The binder covers a patch of helix and neighbouring loops on phosphoglycolate phosphatase from a Marinimicrobia bacterium, where charged side chains surround an exposed tryptophan. Every structure and binding outcome here is a computational prediction, and none comes from an assay.

Target sequence: MERDFLRKKLFLFDIDGTLLSPGPVSRRTLDRVIADLLGQSPDLQYEDVAGSTDPIIVQRALRKIGVDSGEFNEWTSKVITEYLKRLPAVFDEADEPFVYDDALILLASILEQDNAVGVMSGNMQAAAEIKLAKFDLLQKFPFGIYADETDDRSAMPIIARERAWDVYHEAFRLADMIIIGDTDADAKAAADNGCKSIIVSRRKETWLKAEAAGASLVVSSLADVDLESFLS

Starting binder: MSEPARELAEAFRRLRDAILALGANPRYREIAERVEALPFDDVEGLLDTFVAFRDNGPRLGGSTRVTDAYIDVEDAYEAVRRE

Computed backbone of the complex, before any changes:
């Protein structure tokens, strides 16, 4: 009866902090690129990058070292180009990155129930692909929405819905789209669009921030998600 | 007409109105012309129109209003088909 007409859901996974940890590699590489090109390190910290998109992170870094805002577009482009050029070798050689097994457990459960999946990430596409490929995750996601499309995370869900129609030949209501992430920015992107969210608290401060941002569910492990209960 | 057929016609009217509200956007010009000609009292015509949209229609996912209306048409189509 009801279960004979289960409508497919669309799950949008963040990468960093959700599917995998890049360790300090991305932040360290970006910092070094800026130091090499502009002669001064922005000394990027976790708080400078968490929940943001790569273009916004670069602009923040440029501001920290006193670059004139009239030059932001040109320098952001140069910095991102050099960052994407260096990242493959640096990320491949690094030992700090690792995959989150709890995310893989949830992903498997989602796919077993014949749901749609995509990536929704603040990374530039090339960076996201390098990270996902290191852990053989790239082929699990038929599409992704990246910072190349928009630097506003809250704009990504509508783009993902349009892309999912092309890829899956399926229309999705926003309320049938679920963002899976690890920051309050992911929760906010969902809430701004009337989507649902599942936020994994990788850091102690995330739990309350995710709840305040409108998270539908906050967990300490994605392996604890009862998917059938959450979707009912 | 049956209740599912009435719901199909009503859902198609909402879809037409949502598409026409996109204005003169070139991306939607062909579909706008097709929805203006919809035969809302011809259930078979509406069924055929939905199949054409599903199989050969343009991307509609950029507009929430259009997307929600399309899903309403899809649901009503399935309800008519189960009859």
């Amino acid at each position: 009866m009801e279960r004979d007409f289960l409508r497919k859901k669309l799950f949008l996974f963040d990468i960093d902090g959700t599917l995998l940890s890049p360790g300090p590699v991305s932040r360290r590489t970006l910092d070094r690129v800026i130091a090499d090109l502009l002669g001064q390190s922005p000394d990027l910290q976790y708080e400078d990058v968490a929940g943001s998109t790569d273009p916004i992170i670069v602009q923040r870094a440029l501001r920290k070292i006193g670059v004139d805002s009239g030059e932001f577009n040109e320098w952001t482009s140069k910095v991102i180009t050099e960052y994407l050029k260096r990242l493959p070798a640096v990320f491949d050689e690094a030992d700090e990155p690792f995959v989150y097994d709890d995310a893989l457990i949830l992903l498997a459960s989602i796919l077993e129930q014949d749901n749609a999946v995509g990536v929704m990430s603040g990374n530039m596409q090339a960076a996201a692909e390098i990270k996902l490929a290191k852990f053989d995750l790239l082929q699990k996601f038929p599409f992704g929405i990246y910072a190349d499309e928009t630097d506003d995370r809250s704009a990504m869900p509508i783009i993902a819905r349009e892309r999912a129609w092309d890829v899956y030949h399926e229309a999705f209501r926003l309320a049938d789209m679920i963002i899976i992430g690890d920051t309050d920015a992911d929760a906010k992107a969902a809430a701004d669009n009337g989507c649902k969210s599942i936020i994994v608290s990788r850091r102690k401060e995330t739990w309350l921030k995710a709840e305040a941002a409108g998270a539908s569910l906050v967990v300490s492990s994605l392996a604890d998600v009862d998917l059938e209960s959450f979707l009912s | 007409m049956s209740e599912p057929a009435r719901e199909l016609a009503e859902a198609f009217r909402r879809l037409r109105d949502a598409i026409l509200a996109l204005g003169a956007n070139p991306r939607y010009r062909e579909i706008a012309e097709r929805v203006e000609a919809l035969p809302f009292d011809d259930v078979e015509g509406l069924l055929d129109t939905f199949v054409a949209f599903r199989d050969n229609g343009p991307r509609l996912g950029g507009s929430t209003r259009v997307t929600d209306a399309y899903i309403d048409v899809e649901d009503a189509y399935e309800a008519v088909r189960r009859e």

The starting binder meets the target with helix 4 and the preceding loop. Its L60, T67, Y70 and I71 lie against target residues including W165 and A171, while its acidic side chains pair with the target's R7 and R173. Each round mutates the current lead and is compared with it.

## Round 1: F53L and D75S

F53L with D75S is a predicted winner for binding the target. Binder position 53, in helix 3, stays out of sustained contact with either side chain. In helix 4, serine gives up D75's salt bridge to target R7 and only grazes it. Elsewhere, binder R59 gains a salt bridge to E162, while the binder's T67 loses W165 and D68 loses its bridge to R173. The new pairing may outweigh these losses, but neither mutation can be credited alone. This variant becomes the current lead.

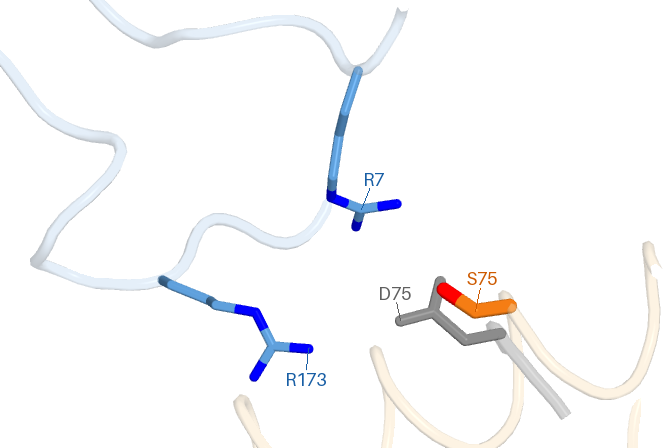
D75S near target R7 and R173, with the old side chain gray, the new one orange and target residues blue. Dashes in these pictures mark polar contacts in a single prediction; the description keeps to bonds found in a majority of the models.

## Round 2: T64I and I71L

Predicted affinity for T64I with I71L is severely compromised, and the binder cannot be placed reliably. In the lead's helix 4, T64 hydrogen-bonds to target R161, and I71 nestles against R7, A171, F172 and R173. Isoleucine lacks threonine's hydroxyl, and leucine branches differently from isoleucine, so either could spoil the fit.

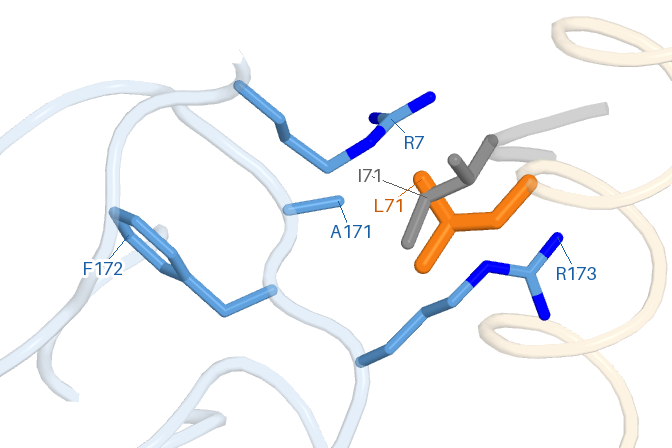
I71L with target R7, A171, F172 and R173.

## Round 3: R59L and T67D

As far as modelled binding goes, R59L with T67D is highly detrimental, leaving no dependable binding position. The binder's loop residue R59 lies along target W165 and forms salt bridges with E162 and D166, which leucine cannot do. Aspartate at 67 puts a charge where threonine rests against target R161, possibly a poor trade in a tight space.

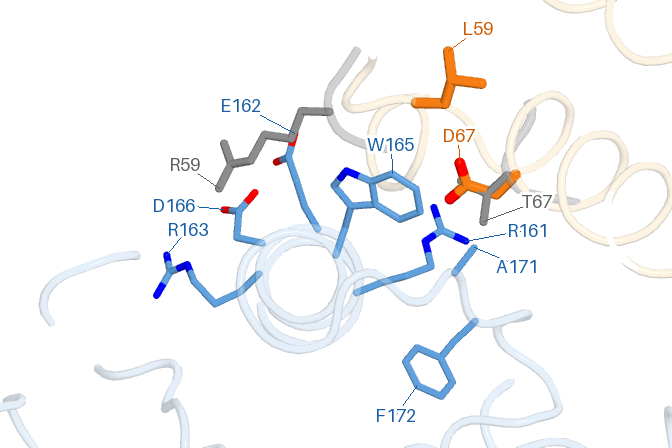
R59L and T67D, overlaid on the earlier pose, with target R161, E162, W165 and D166.

## Round 4: L60F and E74L

L60F with E74L comes out a loser for predicted binding. In the binder's loop, phenylalanine keeps leucine's contact with target W165. In helix 4, leucine cannot replace E74's salt bridge to R7 and makes no lasting contact. That is the visible loss, although the bulkier ring may also contribute.

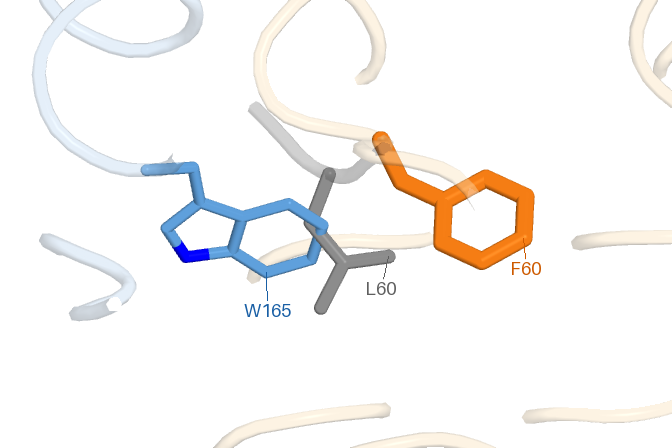
L60F beside target W165.

## Round 5: R59D and D68E

With R59D and D68E, expected affinity falls sharply and no convincing complex forms. Aspartate reverses the charge of binder position 59, which faces the acidic E162 and D166, so attraction probably turns to repulsion. Binder D68 only brushes target R173, making its lengthening the less likely cause.

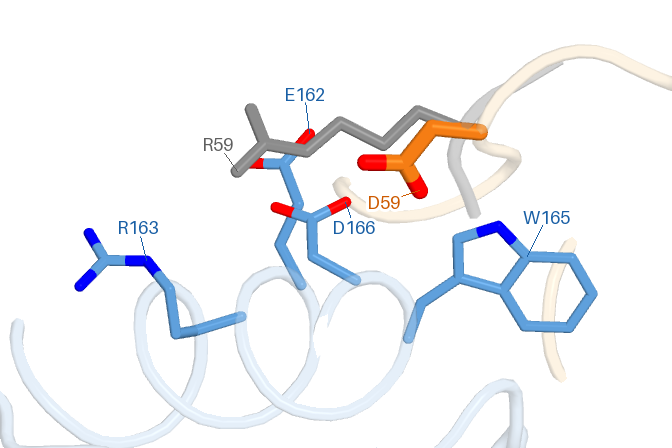
R59D, overlaid on the earlier pose, with target E162, R163, W165 and D166.

## Round 6: G61V and E78M

For predicted binding, G61V with E78M is neutral. Valine in the binder's loop keeps the backbone hydrogen bond to target R161 and adds contact with R161, E162, W165 and A171. Position 78 in helix 4 still only skims R3, now with F5 too. Binder E74 loses its bridge to R7, which may offset the added packing. The lead is unchanged.

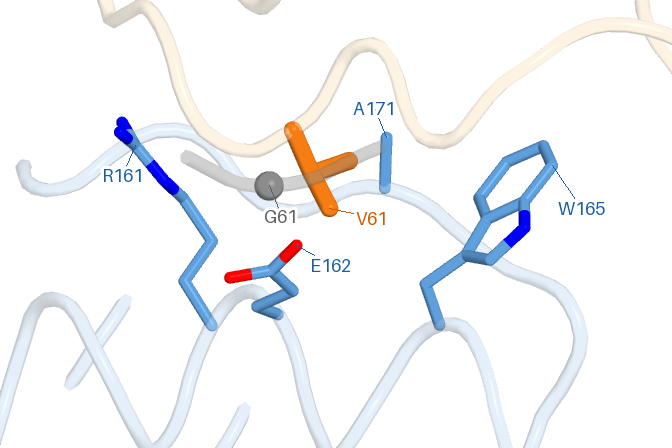
G61V among target R161, E162, W165 and A171.

## Round 7: R27K and D68R

R27K with D68R is a heavy loser in the predictions, with no trustworthy placement on the target. Binder R27 reaches from helix 2 to pair with target E162. Lysine keeps the charge but has less reach and fewer hydrogen-bond donors. Arginine at 68 brings a positive charge near target R173, so repulsion is another possible cause.

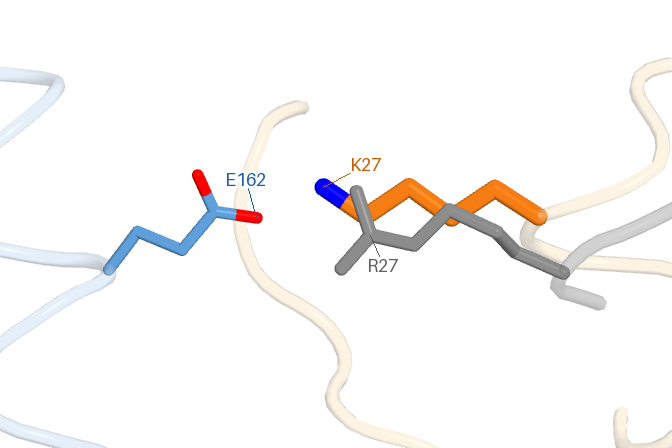
R27K, overlaid on the earlier pose, with target E162.

## Round 8: Y70R and E74Q

Computed affinity for Y70R with E74Q is badly compromised, and the binding geometry becomes uncertain. The ring of binder Y70 covers target W165 and A171, a nonpolar surface likely to suit a flexible, charged arginine poorly. Glutamine also removes the charge that pairs E74 with target R7.

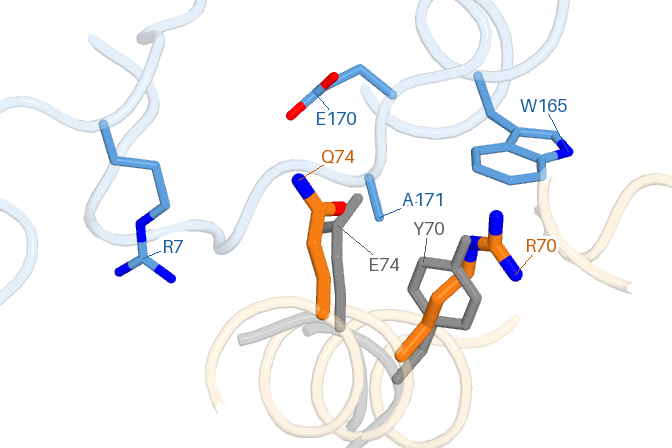
Y70R and E74Q with target R7, W165, E170 and A171.

## Round 9: D72L and E78Q

In terms of predicted binding, D72L with E78Q is very damaging, and the binder finds no well-defined position. Leucine removes the carboxylate through which binder D72, in helix 4, pairs with target R173. Binder E78 has only a glancing contact with R3, so D72L is the stronger suspect.

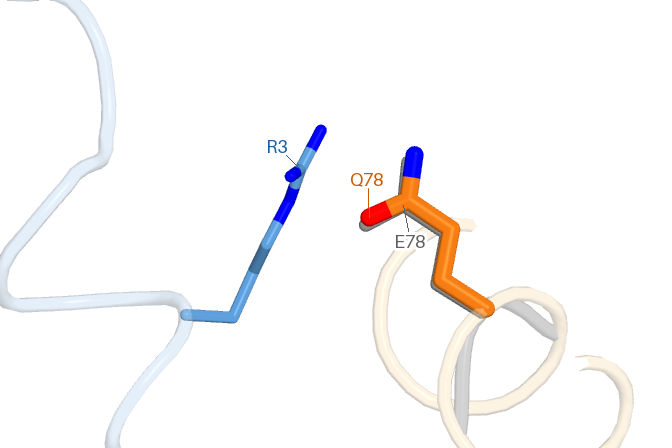
E78Q, overlaid on the earlier pose, near target R3.

## Round 10: R54V and T67E

R54V with T67E is predicted to lose by a wide margin, again without a reliable complex. Binder R54, in helix 3, makes a backbone hydrogen bond with target H169, and valine, a poorer helix former, might disturb it. As in round 3, an acid replaces T67 beside target R161. The site may need a compact side chain more than an opposite charge, though neither round isolates this.

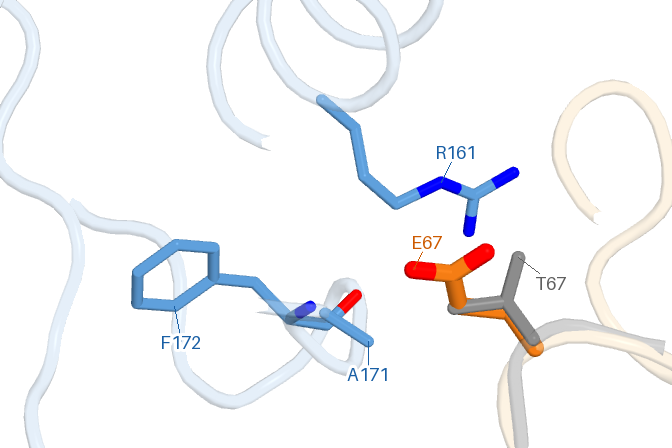
T67E, overlaid on the earlier pose, with target R161, A171 and F172.

## Round 11: R54K and P58R

Predicted affinity drops with R54K and P58R. Lysine loses the hydrogen bond to target H169. In the binder's loop, R58 lies against D166, whereas proline only grazed W165. Binder D68 regains its bridge to R173, but R59 loses both its bridge to E162 and its contact with W165. Removing the rigid proline may let the loop shift unfavorably.

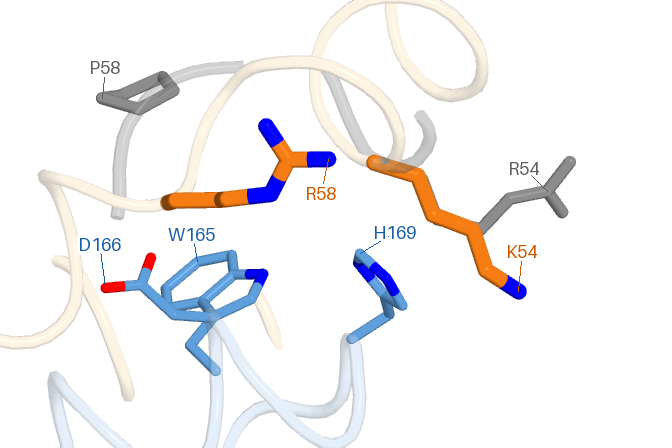
P58R and R54K with target W165, D166 and H169, the old binder overlaid on the new pose.

## Round 12: R59H and D72N

As far as computed binding goes, R59H with D72N is strongly detrimental. Histidine keeps only a hydrogen bond to target D166 in place of R59's salt bridges and packing. Asparagine likewise reduces D72's bridge with R173 to a hydrogen bond. Binder D68 picks up a bridge to R173, while E74 loses its own to R7. Polarity alone seems a poor substitute for charge at one or both mutated positions.

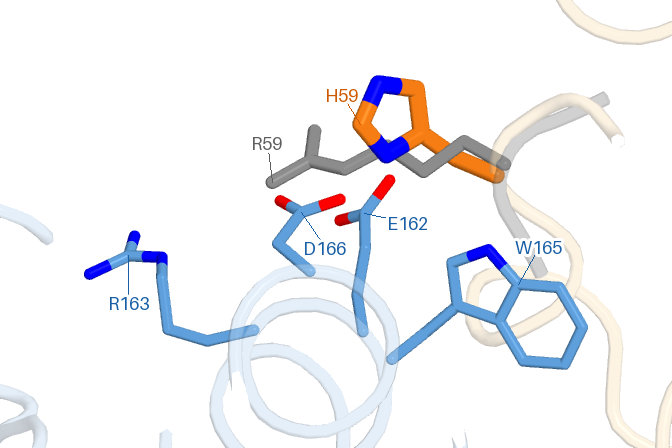
R59H with target E162, R163, W165 and D166.

## Round 13: L60F and R82M

L60F with R82M is a loser for modelled binding. This time F60 leaves target W165 and merely brushes E162. Binder R59 also loses E162, although G62 gains a backbone hydrogen bond to R161. Position 82, at the end of helix 4, only trades a faint contact with R3 for one with E2. Together with round 4, this suggests that leucine suits the loop better than phenylalanine.

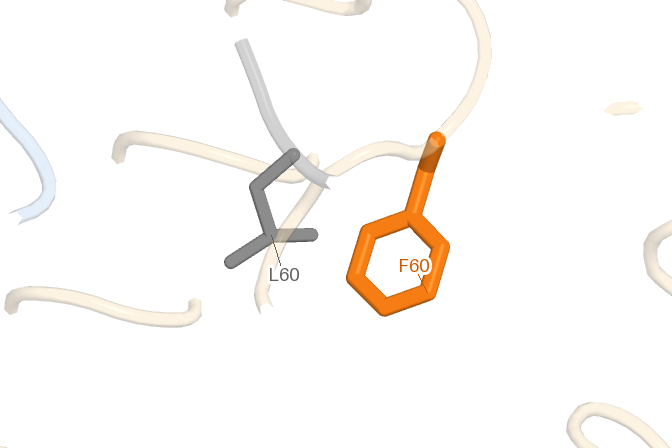
L60F, with the old binder overlaid on the new pose and no target residue close enough to draw.

## Round 14: R54T and Y70F

Expected affinity for R54T with Y70F is compromised. Phenylalanine retains tyrosine's contacts with target W165 and A171, but threonine loses the bond to H169. The binder's R59 and L60 also come away from W165. Either the change at 54 or the missing hydroxyl at 70 could have loosened the loop.

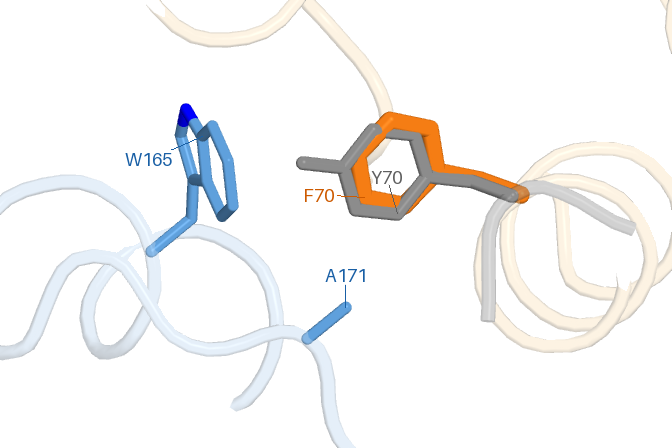
Y70F against target W165 and A171.

## Round 15: R54H and E78Q

Where predicted binding is concerned, R54H with E78Q is neutral, so the lead stays. Unlike lysine and threonine, histidine at binder position 54 preserves the backbone hydrogen bond to target H169, and it also rests against that residue. Q78 gives up the faint contact with R3. Its apparent harmlessness here points further to D72L as the problem in round 9.

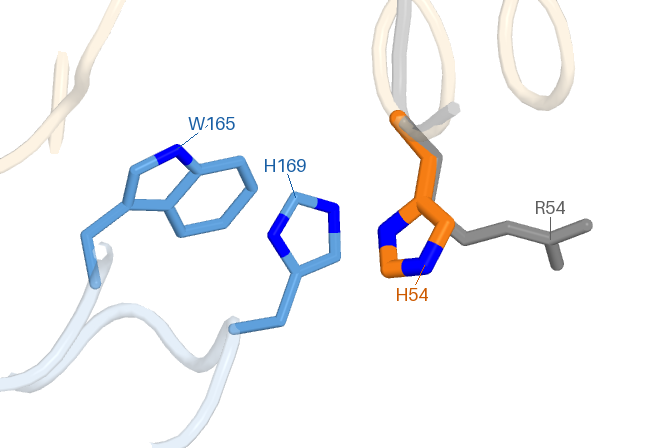
R54H with target W165 and H169.

## Round 16: G62M and S75E

G62M with S75E is a winner for predicted binding. The binder's G62 only skims the target helix, whereas methionine settles against I158, I159 and E162, and forms a backbone hydrogen bond to R161 as G61 loses its own. In helix 4, E75 bridges to both R7 and R173, while the starting aspartate reached only R7. Added nonpolar burial and a longer acid are both plausible contributors. This variant becomes the current lead.

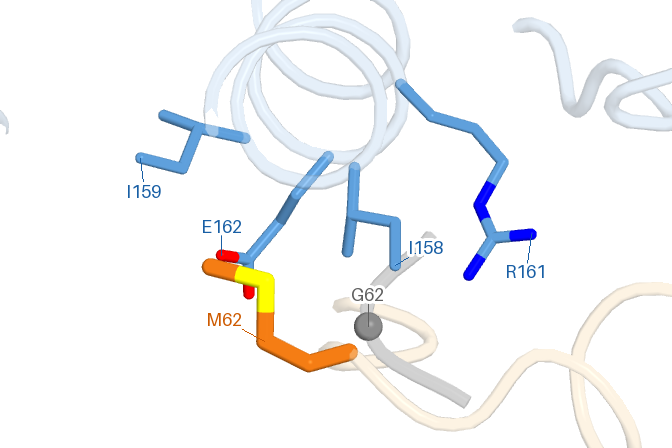
G62M against target I158, I159, R161 and E162.

## Round 17: L60P and T67N

Modelled affinity for L60P with T67N is greatly reduced, with no credible binding arrangement. Proline removes the leucine that touches target W165 and constrains the binder's loop. Asparagine replaces T67 beside R161 with a more polar side chain. Every variant altering T67 fares badly, but each carries another mutation too.

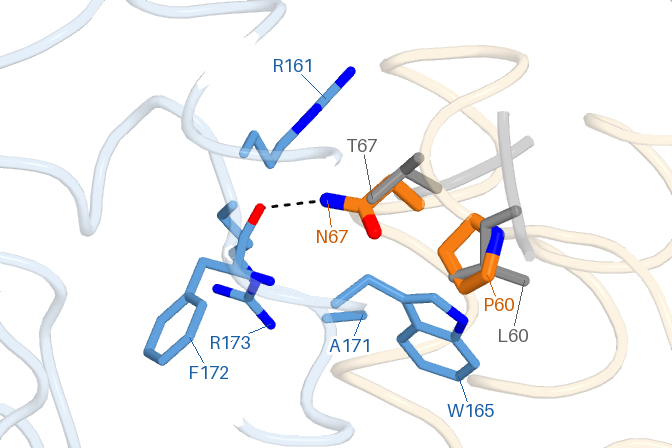
T67N and L60P with target R161, W165, A171, F172 and R173.

## What this target wants

The best design is the round 16 variant, which carries F53L, G62M and D75E relative to the start. Its predicted binding is far better than the starting binder's, and its interface is modelled with confidence.

Final binder: MSEPARELAEAFRRLRDAILALGANPRYREIAERVEALPFDDVEGLLDTFVALRDNGPRLGMSTRVTDAYIDVEEAYEAVRRE

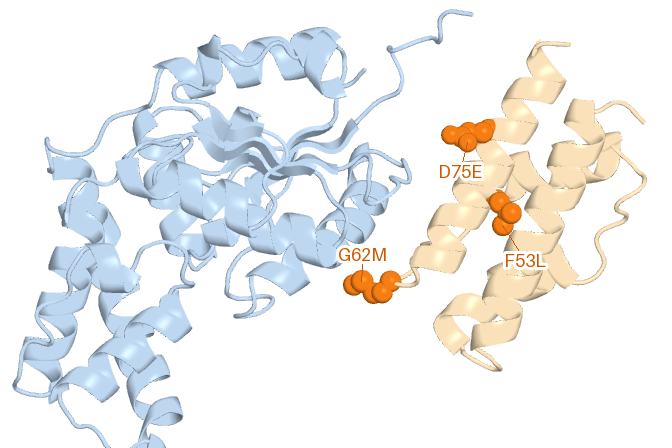
The whole final complex, with the target pale blue, the binder pale orange and side chains that differ from the start as orange spheres.

The predictions favor a nonpolar center: binder L60 and Y70 against target W165, I71 against A171 and F172, and M62 reaching I158 and I159. Beside target R161, they favor threonines at 64 and 67, for a hydroxyl and a compact fit respectively. At 54, arginine or histidine maintains the bond to H169.

Around that center, they favor complementary charges. Binder R27 pairs with target E162, and R59 with E162 and D166. On the basic side, binder D72 pairs with R173, and E75 with R7 and R173. Binder position 78 appears tolerant, and E74's bridge is absent from the final interface.

The predictions disfavor removing the charge at 59 or 72, phenylalanine or proline at 60, acids or asparagine at 67, and arginine at 68 or 70. Because the mutations come in pairs, these preferences are inferences, best supported where several variants agree.